Interviewer: The target is a bacterial cyclophilin-like domain-containing protein.

Target sequence: MRVILSLFCLFSFVLGEKMEIFVTIKEQKLKAVLAENSSAKALYKELEKGDIIINASDYGGFEKSGKLPSPLPRNDEQITMQPCDIILYSGQTFVLAYDTNSWLLTRLGKLDGISKDELKKLLGTGDAKIRLSVR

Starting minibinder: QSEEEIIARLAEIGAQGLSPEEQAARMLEVFIQEGVGMQENQAIIQEYVKQYVDDEEERQELLLAFQDAHRAYHDEHGPGAFPDAAAQ

Here is the predicted structure of the unmutated complex.
């Protein structure tokens, strides 16, 4: 009985509570709300082991992106990503969108508390160093 | 070369019965050779599959292979890998 209640509480915590991570760019720490899918859950579990640093490059004039240390489960859909969306491309490429693009992609989450223009300015031109953390 | 002419070249590649990965590599070479910009690459390959590839799974497979090749090329050559869209 108590073991079942503990598993149910843990399961409810994962399903009933928004998973949040932090995305740090140029010393500015931003909150991101993760999507409710196996890809986002796997990202969260990797971050529990330690921070991930992405040396992201500009791609296409709409995103900064770079490889994660290991692939995550894919949940690809035909979507149009919006500024501040956090995306997984092809199971291992972390994507932070600052403009729109339509492609076969997996949603990971969305930055909170920053506008498109603020994000684009913060990211700057060219490469951007992005730190992902649970804390 | 015009977008229509580029799509015709992609169609010639697509007719060769190559793997998705080889098709993608060949098609990327066309964009590089013709100096097609970063976002224009994506728009043209999406238009190609709409016109020439009937099977949705084949479309998705090629688009994923193309994006993998495109991203790998961009990673290898840096931000100047493709001309900006204004160059065309």
């Amino acid at each position: 009985m108590r073991v079942i209640l503990s598993l149910f509480c843990l399961f409810s915590f994962v399903l009933g509570e928004k998973m949040e991570i932090f995305v740090t760019i140029k010393e500015q720490k931003l909150k991101a709300v993760l999507a409710e899918n196996s890809s986002a859950k796997a990202l969260y579990k990797e971050l529990e082991k330690g921070d991930i640093i992405i040396n992201a490059s500009d791609y296409g004039g709409f995103e900064k992106s770079g490889k994660l240390p290991s692939p995550l489960p894919r949940n690809d859909e035909q979507i149009t990503m919006q500024p501040c969306d956090i995306i997984l491309y092809s199971g291992q490429t972390f994507v932070l969108a600052y403009d729109t693009n339509s492609w076969l992609l997996t949603r990971l989450g969305k930055l909170d508390g920053i506008s498109k223009d603020e994000l684009k300015k913060l990211l700057g031109t060219g490469d951007a160093k992005i730190r992902l953390s649970v804390r | 070369q015009s977008e229509e002419e580029i799509i015709a070249r992609l169609a010639e590649i697509g007719a060769q019965g190559l793997s998705p990965e080889e098709q993608a590599a060949r098609m990327l070479e066309v964009f590089i050779q013709e100096g097609v910009g970063m976002q224009e690459n994506q728009a043209i390959i999406q238009e190609y599959v709409k016109q020439y590839v009937d099977d949705e799974e084949e479309r998705q497979e090629l688009l994923l292979a193309f994006q993998d090749a495109h991203r790998a090329y961009h990673d290898e050559h840096g931000p100047g890998a493709f001309p900006d869209a204004a160059a065309q």

Every structure here is modeled, and the binding outcomes are predictions drawn from those models, not measurements.

How is binding expected to change with the binder swap Gln67Val?

Designer: It's likely impaired. In the binder's fourth helix, Gln67 hydrogen-bonds to target Tyr59 and rests against Tyr59, Tyr89 and Trp103. Valine branches close to the backbone and may fit this helical site poorly, but the variant has no reliable modeled placement, so that is an inference.

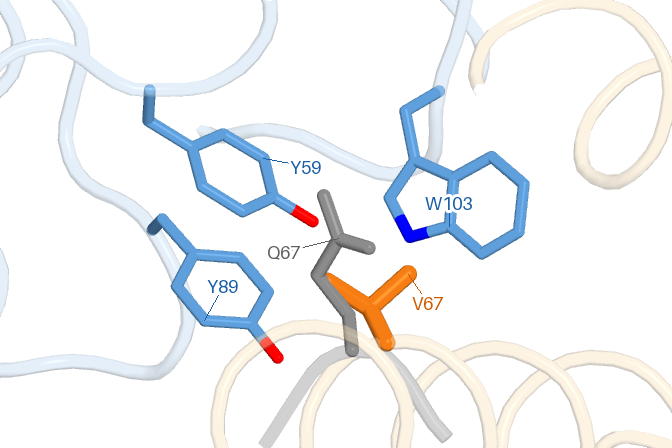
Gln67Val, with the old side chain in gray, the new one in orange, and target Tyr59, Tyr89 and Trp103 in blue. Throughout, dashed lines are the polar contacts of just the one model drawn; the discussion ignores those that don't recur across predictions.

Interviewer: Is binding better after Gln60Phe with Arg71Lys, or not?

Designer: No, it's predicted to be worse. On the same helix, Gln60 touches target Leu104. Arg71 lies against target Tyr59 and Tyr89, forms a salt bridge with Glu63 and hydrogen-bonds to Ser65. Lysine keeps the charge but may not reproduce that network. The new complex is uncertain, and either swap could be responsible.

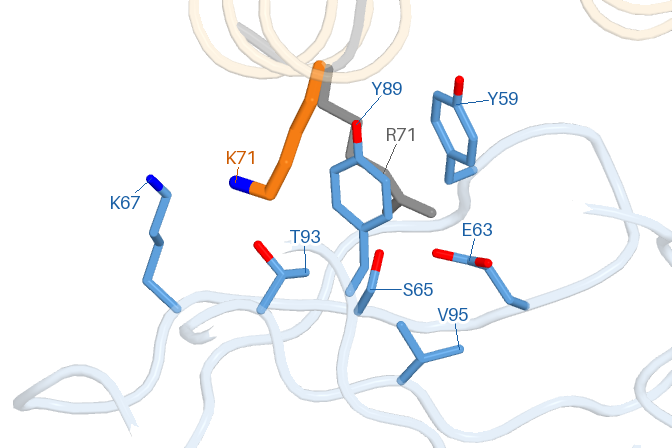
Arg71Lys overlaid on the parent's pose, near target Tyr59, Glu63, Ser65 and Tyr89.

Interviewer: Would Leu63Trp strengthen the binder's grip?

Designer: No, the predicted grip weakens. Leu63, also in helix four, sits against target Trp103. A bulky indole may not fit where leucine does, though no dependable arrangement emerges to show it.

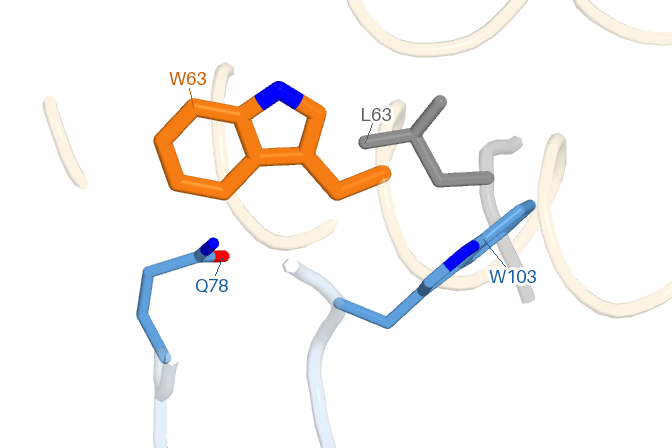
Leu63Trp beside target Gln78 and Trp103.

Interviewer: Is the effect of Leu63Met plus Arg71Glu positive, negative or null?

Designer: Negative for predicted affinity, with the new contacts unresolved. Methionine changes the shape facing target Trp103, while glutamate puts a negative charge near target Glu63. Repulsion is plausible, but this trial doesn't isolate it.

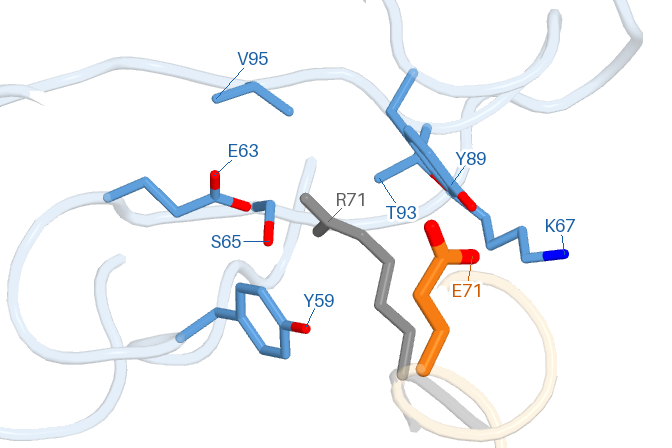
Arg71Glu overlaid on the parent's pose, near target Tyr59, Glu63 and Ser65.

Interviewer: Would Gln42Ile, Arg71Tyr and His74Ile together help or hurt?

Designer: Hurt, by the prediction. Gln42, in the binder's third helix, touches target Phe62 and Trp103, and His74, in the fourth, touches target Tyr59. Both change shape as position 71 loses its charge. Without a trustworthy complex, I can't separate those effects.

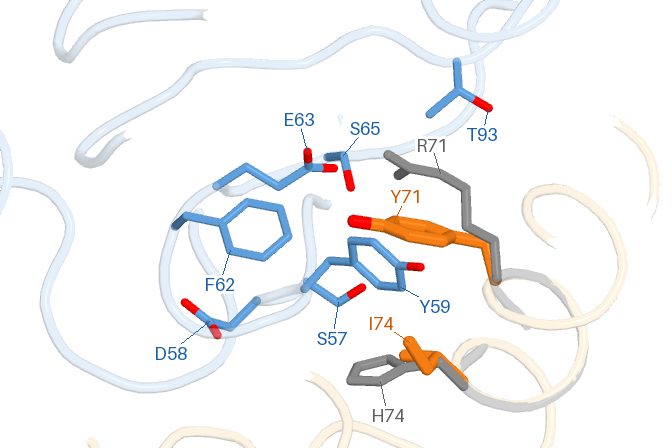
Arg71Tyr and His74Ile overlaid on the parent's pose, near target Asp58, Tyr59 and Glu63.

Interviewer: What's the likely effect of Leu63Tyr?

Designer: Likely a loss in binding. As with tryptophan, the binder finds no clear seat. The space beside target Trp103 may suit a compact aliphatic side chain better than a large ring.

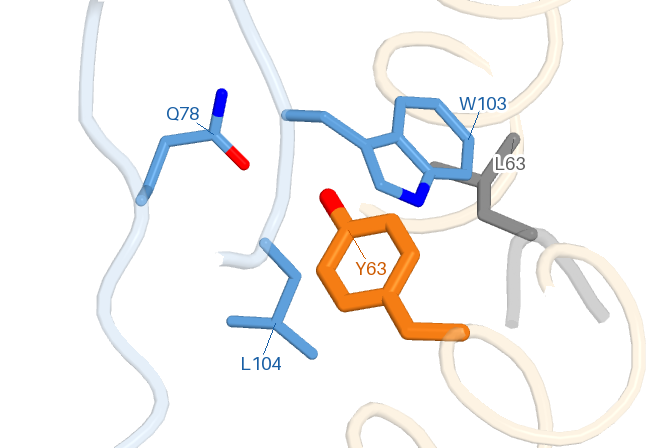
Leu63Tyr with target Gln78, Trp103 and Leu104.

Interviewer: How do Met38Phe, Gln67Trp and Asp68Leu compare with the parent sequence, our best so far?

Designer: Binding is likely impaired. Met38, in helix three, covers target Tyr59 and Gly60. Asp68, in helix four, hydrogen-bonds to target Tyr89 through both backbone and side chain. Leucine can't make that side-chain bond, and the new rings may crowd Tyr59, but their placement is uncertain.

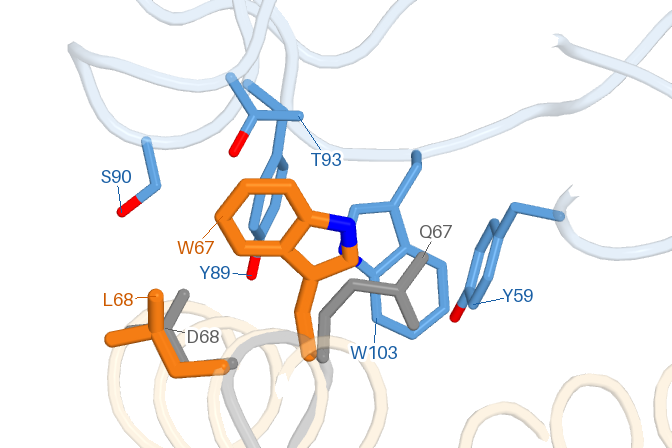
Gln67Trp and Asp68Leu overlaid on the parent's pose, near target Tyr59, Tyr89 and Trp103.

Interviewer: Is binding better after Gln46Glu and Leu63Arg?

Designer: No, it's computed to be worse. Gln46, in helix three, and Leu63 both lean on target Trp103. Burying charges against that ring could be costly, although the model gives no firm geometry.

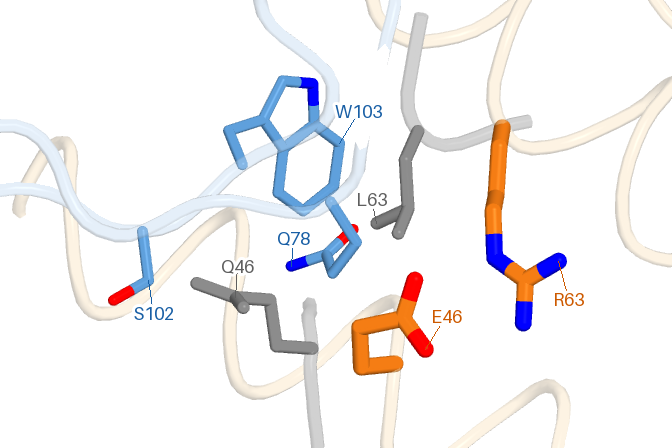
Gln46Glu and Leu63Arg with target Gln78, Ser102 and Trp103.

Interviewer: Would Met38His, Gln42Leu and Arg71Leu tighten the hold?

Designer: No, they're expected to loosen it. Leucine at 71 can't bond to target Glu63 or Ser65, position 42 loses its amide, and position 38 becomes more polar. Any of these could matter, and the binding mode is unresolved.

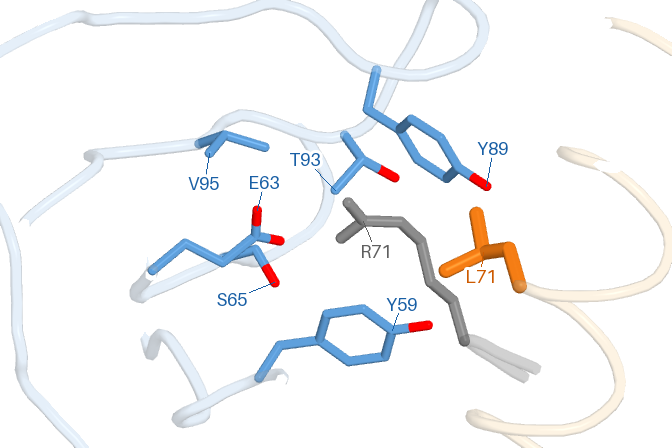
Arg71Leu with target Tyr59, Glu63, Ser65 and Tyr89.

Interviewer: Is Gln46Phe with Gln67Tyr positive, negative or null for affinity?

Designer: Negative, as modeled. Both glutamines touch target Trp103, so added rings might overfill that area. There's no credible complex to check this against.

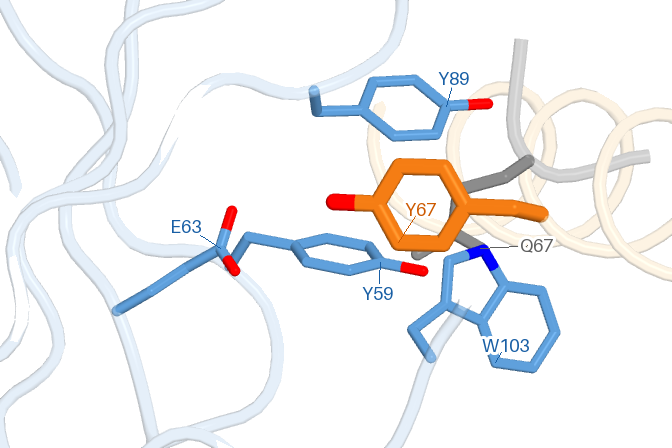
Gln67Tyr with target Tyr59, Glu63, Tyr89 and Trp103.

Interviewer: Would Leu64Trp help or hurt?

Designer: Neither, really, in the prediction. Leu64, in helix four, touches target Leu104, and its backbone hydrogen-bonds to target Tyr89. Tryptophan keeps Leu104 and reaches target Asp76, but that bond disappears. Binder Met38 also gains target Phe62, while binder His70 stops packing against Tyr59. The changes may cancel, and the parent sequence remains the starting one.

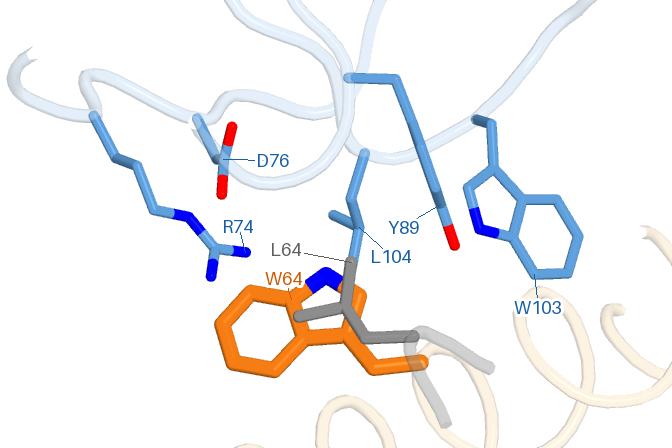
Leu64Trp with target Asp76, Tyr89 and Leu104.

Interviewer: What's the likely effect of Leu63Phe, Leu64Met and Gln67Val?

Designer: Likely a loss in binding. They alter the surface facing target Tyr89, Trp103 and Leu104, and leave no well-defined fit. Gln67Val is already unfavorable alone, so we learn little about the other two.

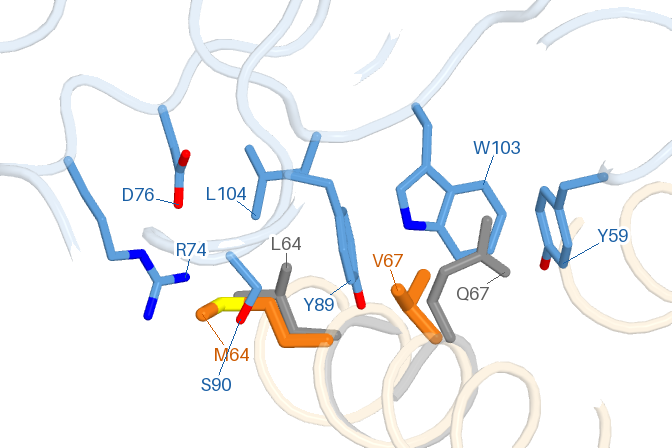
Gln67Val and Leu64Met overlaid on the parent's pose, near target Tyr59, Tyr89, Trp103 and Leu104.

Interviewer: How does Met38Ser compare with the parent sequence?

Designer: Binding is likely impaired. Serine is short and polar, and probably can't cover target Tyr59 and Gly60 as methionine does. Its own contacts can't be assigned reliably.

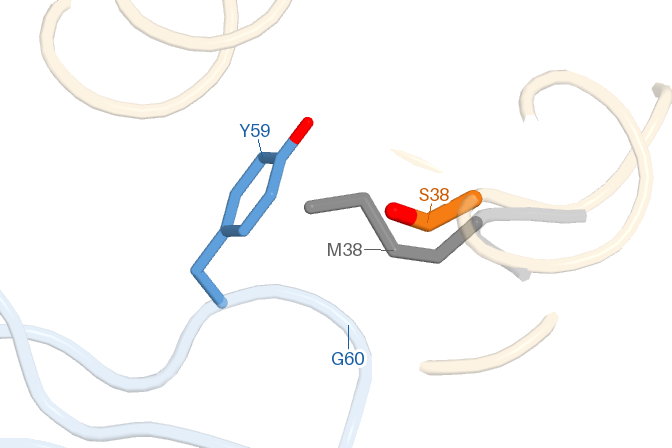
Met38Ser overlaid on the parent's pose, near target Tyr59 and Gly60.

Interviewer: Is binding better after Gln46Ser, Asp68Val and Arg71Ser?

Designer: No, it's predicted to be worse. The serines presumably fall short of target Trp103 and Glu63, and valine's side chain can't hydrogen-bond to target Tyr89. The binder's position is unclear, as is each swap's share.

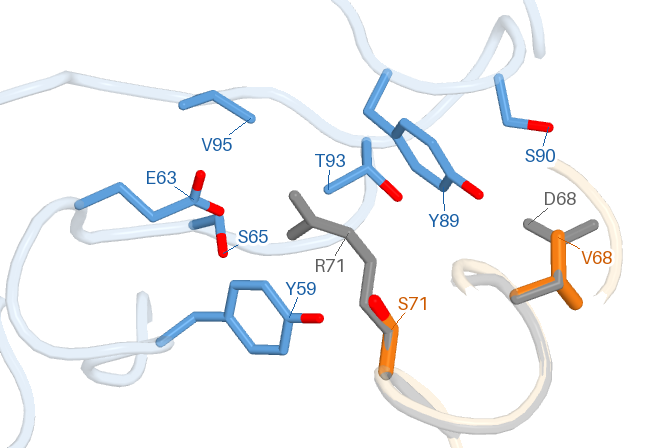
Arg71Ser and Asp68Val overlaid on the parent's pose, near target Glu63, Ser65 and Tyr89.

Interviewer: Would His74Tyr strengthen the grip?

Designer: Yes, predicted binding strengthens greatly. Histidine touches only target Tyr59. Tyrosine keeps that contact, extends over target Gly60 and hydrogen-bonds to Asp58. Its longer, hydroxyl-tipped side chain seems to combine packing with a polar anchor. Elsewhere, binder Met38 gains target Phe62 and binder Gln39 bonds to target Asn101, though binder His70 loses its packing against Tyr59. This becomes the parent sequence.

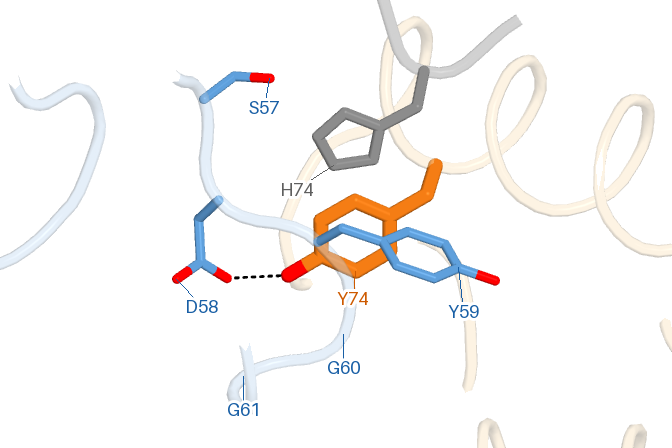
His74Tyr with target Asp58, Tyr59 and Gly60.

Interviewer: Is the effect of Gln46Leu, Gln60Asp and Phe66Ile positive, negative or null?

Designer: Strongly positive for predicted affinity. In the current parent, Gln46 hydrogen-bonds to the backbone of target Ser102. Leucine gives that up but stays against Trp103. Asp60 still touches target Leu104, and Ile66, in helix four, meets Trp103 as phenylalanine does.

Their neighbors gain contacts. Binder Leu63 adds a backbone hydrogen bond to target Trp103 and reaches Leu104, and binder Leu64 meets target Ser90, although binder His70 loses a hydrogen bond to Tyr59. Aliphatic side chains may let the helices settle better around Trp103, but no single swap can take the credit. All three carry forward.

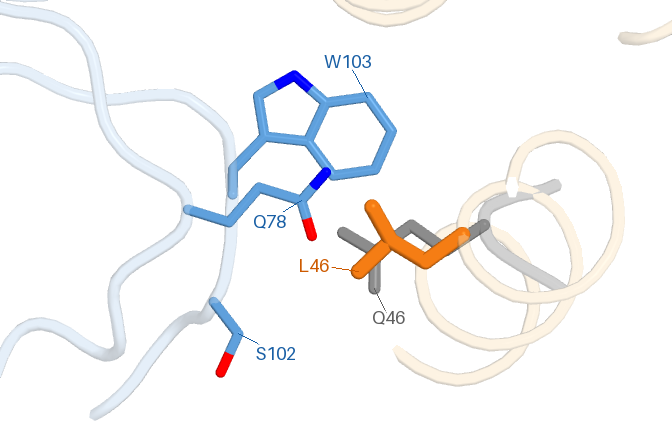
Gln46Leu with target Gln78, Ser102 and Trp103.

Interviewer: Would Gln67Gly with His70Met help or hurt?

Designer: Help, by a large predicted margin. By now Gln67 rests on target Tyr89 and Trp103 without its original bond to Tyr59, and glycine only grazes those rings. Position 70, also in helix four, hardly reaches Tyr59 before or after. Those local contacts don't explain the gain. However, binder Leu46 and Leu63 both now meet target Gln78, so removing bulk may allow a closer fit, despite glycine's usual cost in a helix. Both swaps join the parent sequence, with their separate contributions unknown.

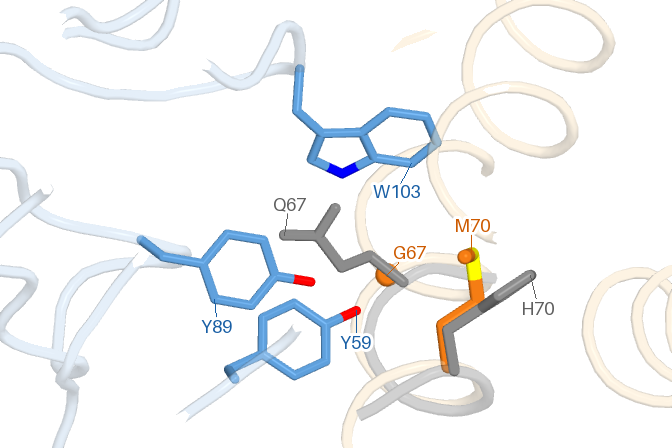
Gln67Gly and His70Met with target Tyr59, Tyr89 and Trp103.

Interviewer: What's the likely effect of Asp60Trp and Arg71Tyr?

Designer: Likely a loss in binding. Trp60 still touches target Leu104. Tyr71 stays against target Tyr59 and Tyr89, but trades the Glu63 salt bridge for a hydrogen bond and loses the bond to Ser65. Binder Leu63 also leaves target Gln78. The missing charge pair is a plausible cause, though tryptophan may contribute.

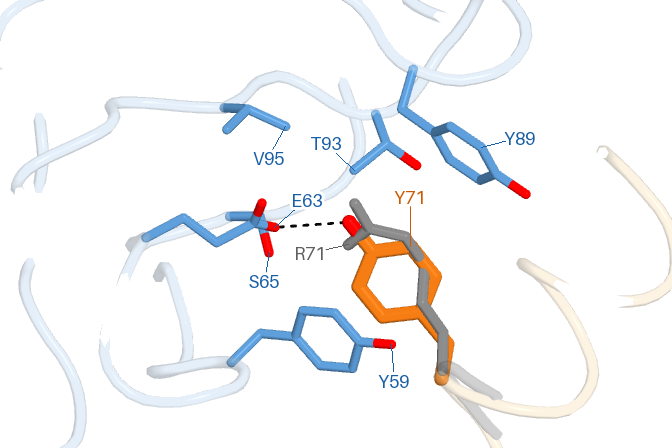
Arg71Tyr with target Tyr59, Glu63, Ser65 and Tyr89.

Interviewer: How does Gln42Leu compare with the parent sequence?

Designer: Binding is likely severely impaired. Here Gln42 hydrogen-bonds to target Asn101 while lying against Trp103. Leucine is similar in size but lacks the amide, which suggests that the polar link matters. No convincing complex remains to confirm that.

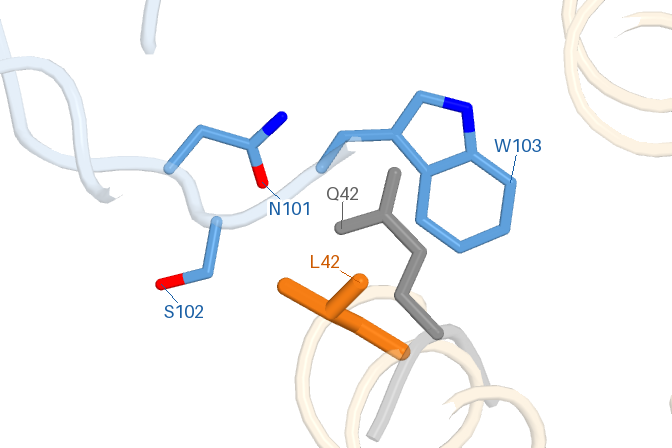
Gln42Leu overlaid on the parent's pose, near target Asn101, Ser102 and Trp103.

Interviewer: Which design comes out best overall?

Designer: The one carrying Gln46Leu, Gln60Asp, Phe66Ile, Gln67Gly, His70Met and His74Tyr. It's predicted to bind far better than the start, with a confidently modeled interface.

Final sequence: QSEEEIIARLAEIGAQGLSPEEQAARMLEVFIQEGVGMQENQAIILEYVKQYVDDEEERDELLLAIGDAMRAYYDEHGPGAFPDAAAQ

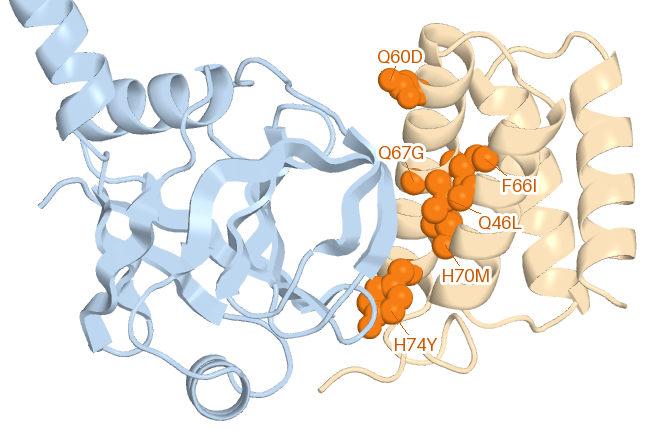
The whole final complex, with the target in pale blue, the binder in pale orange and side chains that differ from the start as orange spheres.

Interviewer: What does this target want from a binder?

Designer: The predictions favor two helices covering its aromatic surface, held by well-placed polar bonds. The clearest single gain is tyrosine at binder position 74, spanning target Asp58, Tyr59 and Gly60. Single swaps also support glutamine at 42 for target Asn101, methionine's long nonpolar chain at 38, and leucine at 63.

Around target Trp103, they favor medium-sized aliphatic residues: binder Ile45, Leu46, Leu63 and Ile66. The best model also keeps binder Arg71 paired with target Glu63, binder Asp68 bonded to target Tyr89, and binder Asp60 and Leu64 against target Leu104. Glycine at 67 does well alongside Met70. Evidence for most of these comes from combined swaps or contacts alone, and position 64 tolerates tryptophan without benefit.

The predictions argue against large rings at 63, valine at 67, serine at 38 and leucine at 42. Every trial replacing Arg71 also fares worse, though always with other swaps present, so keeping arginine there is the favored choice.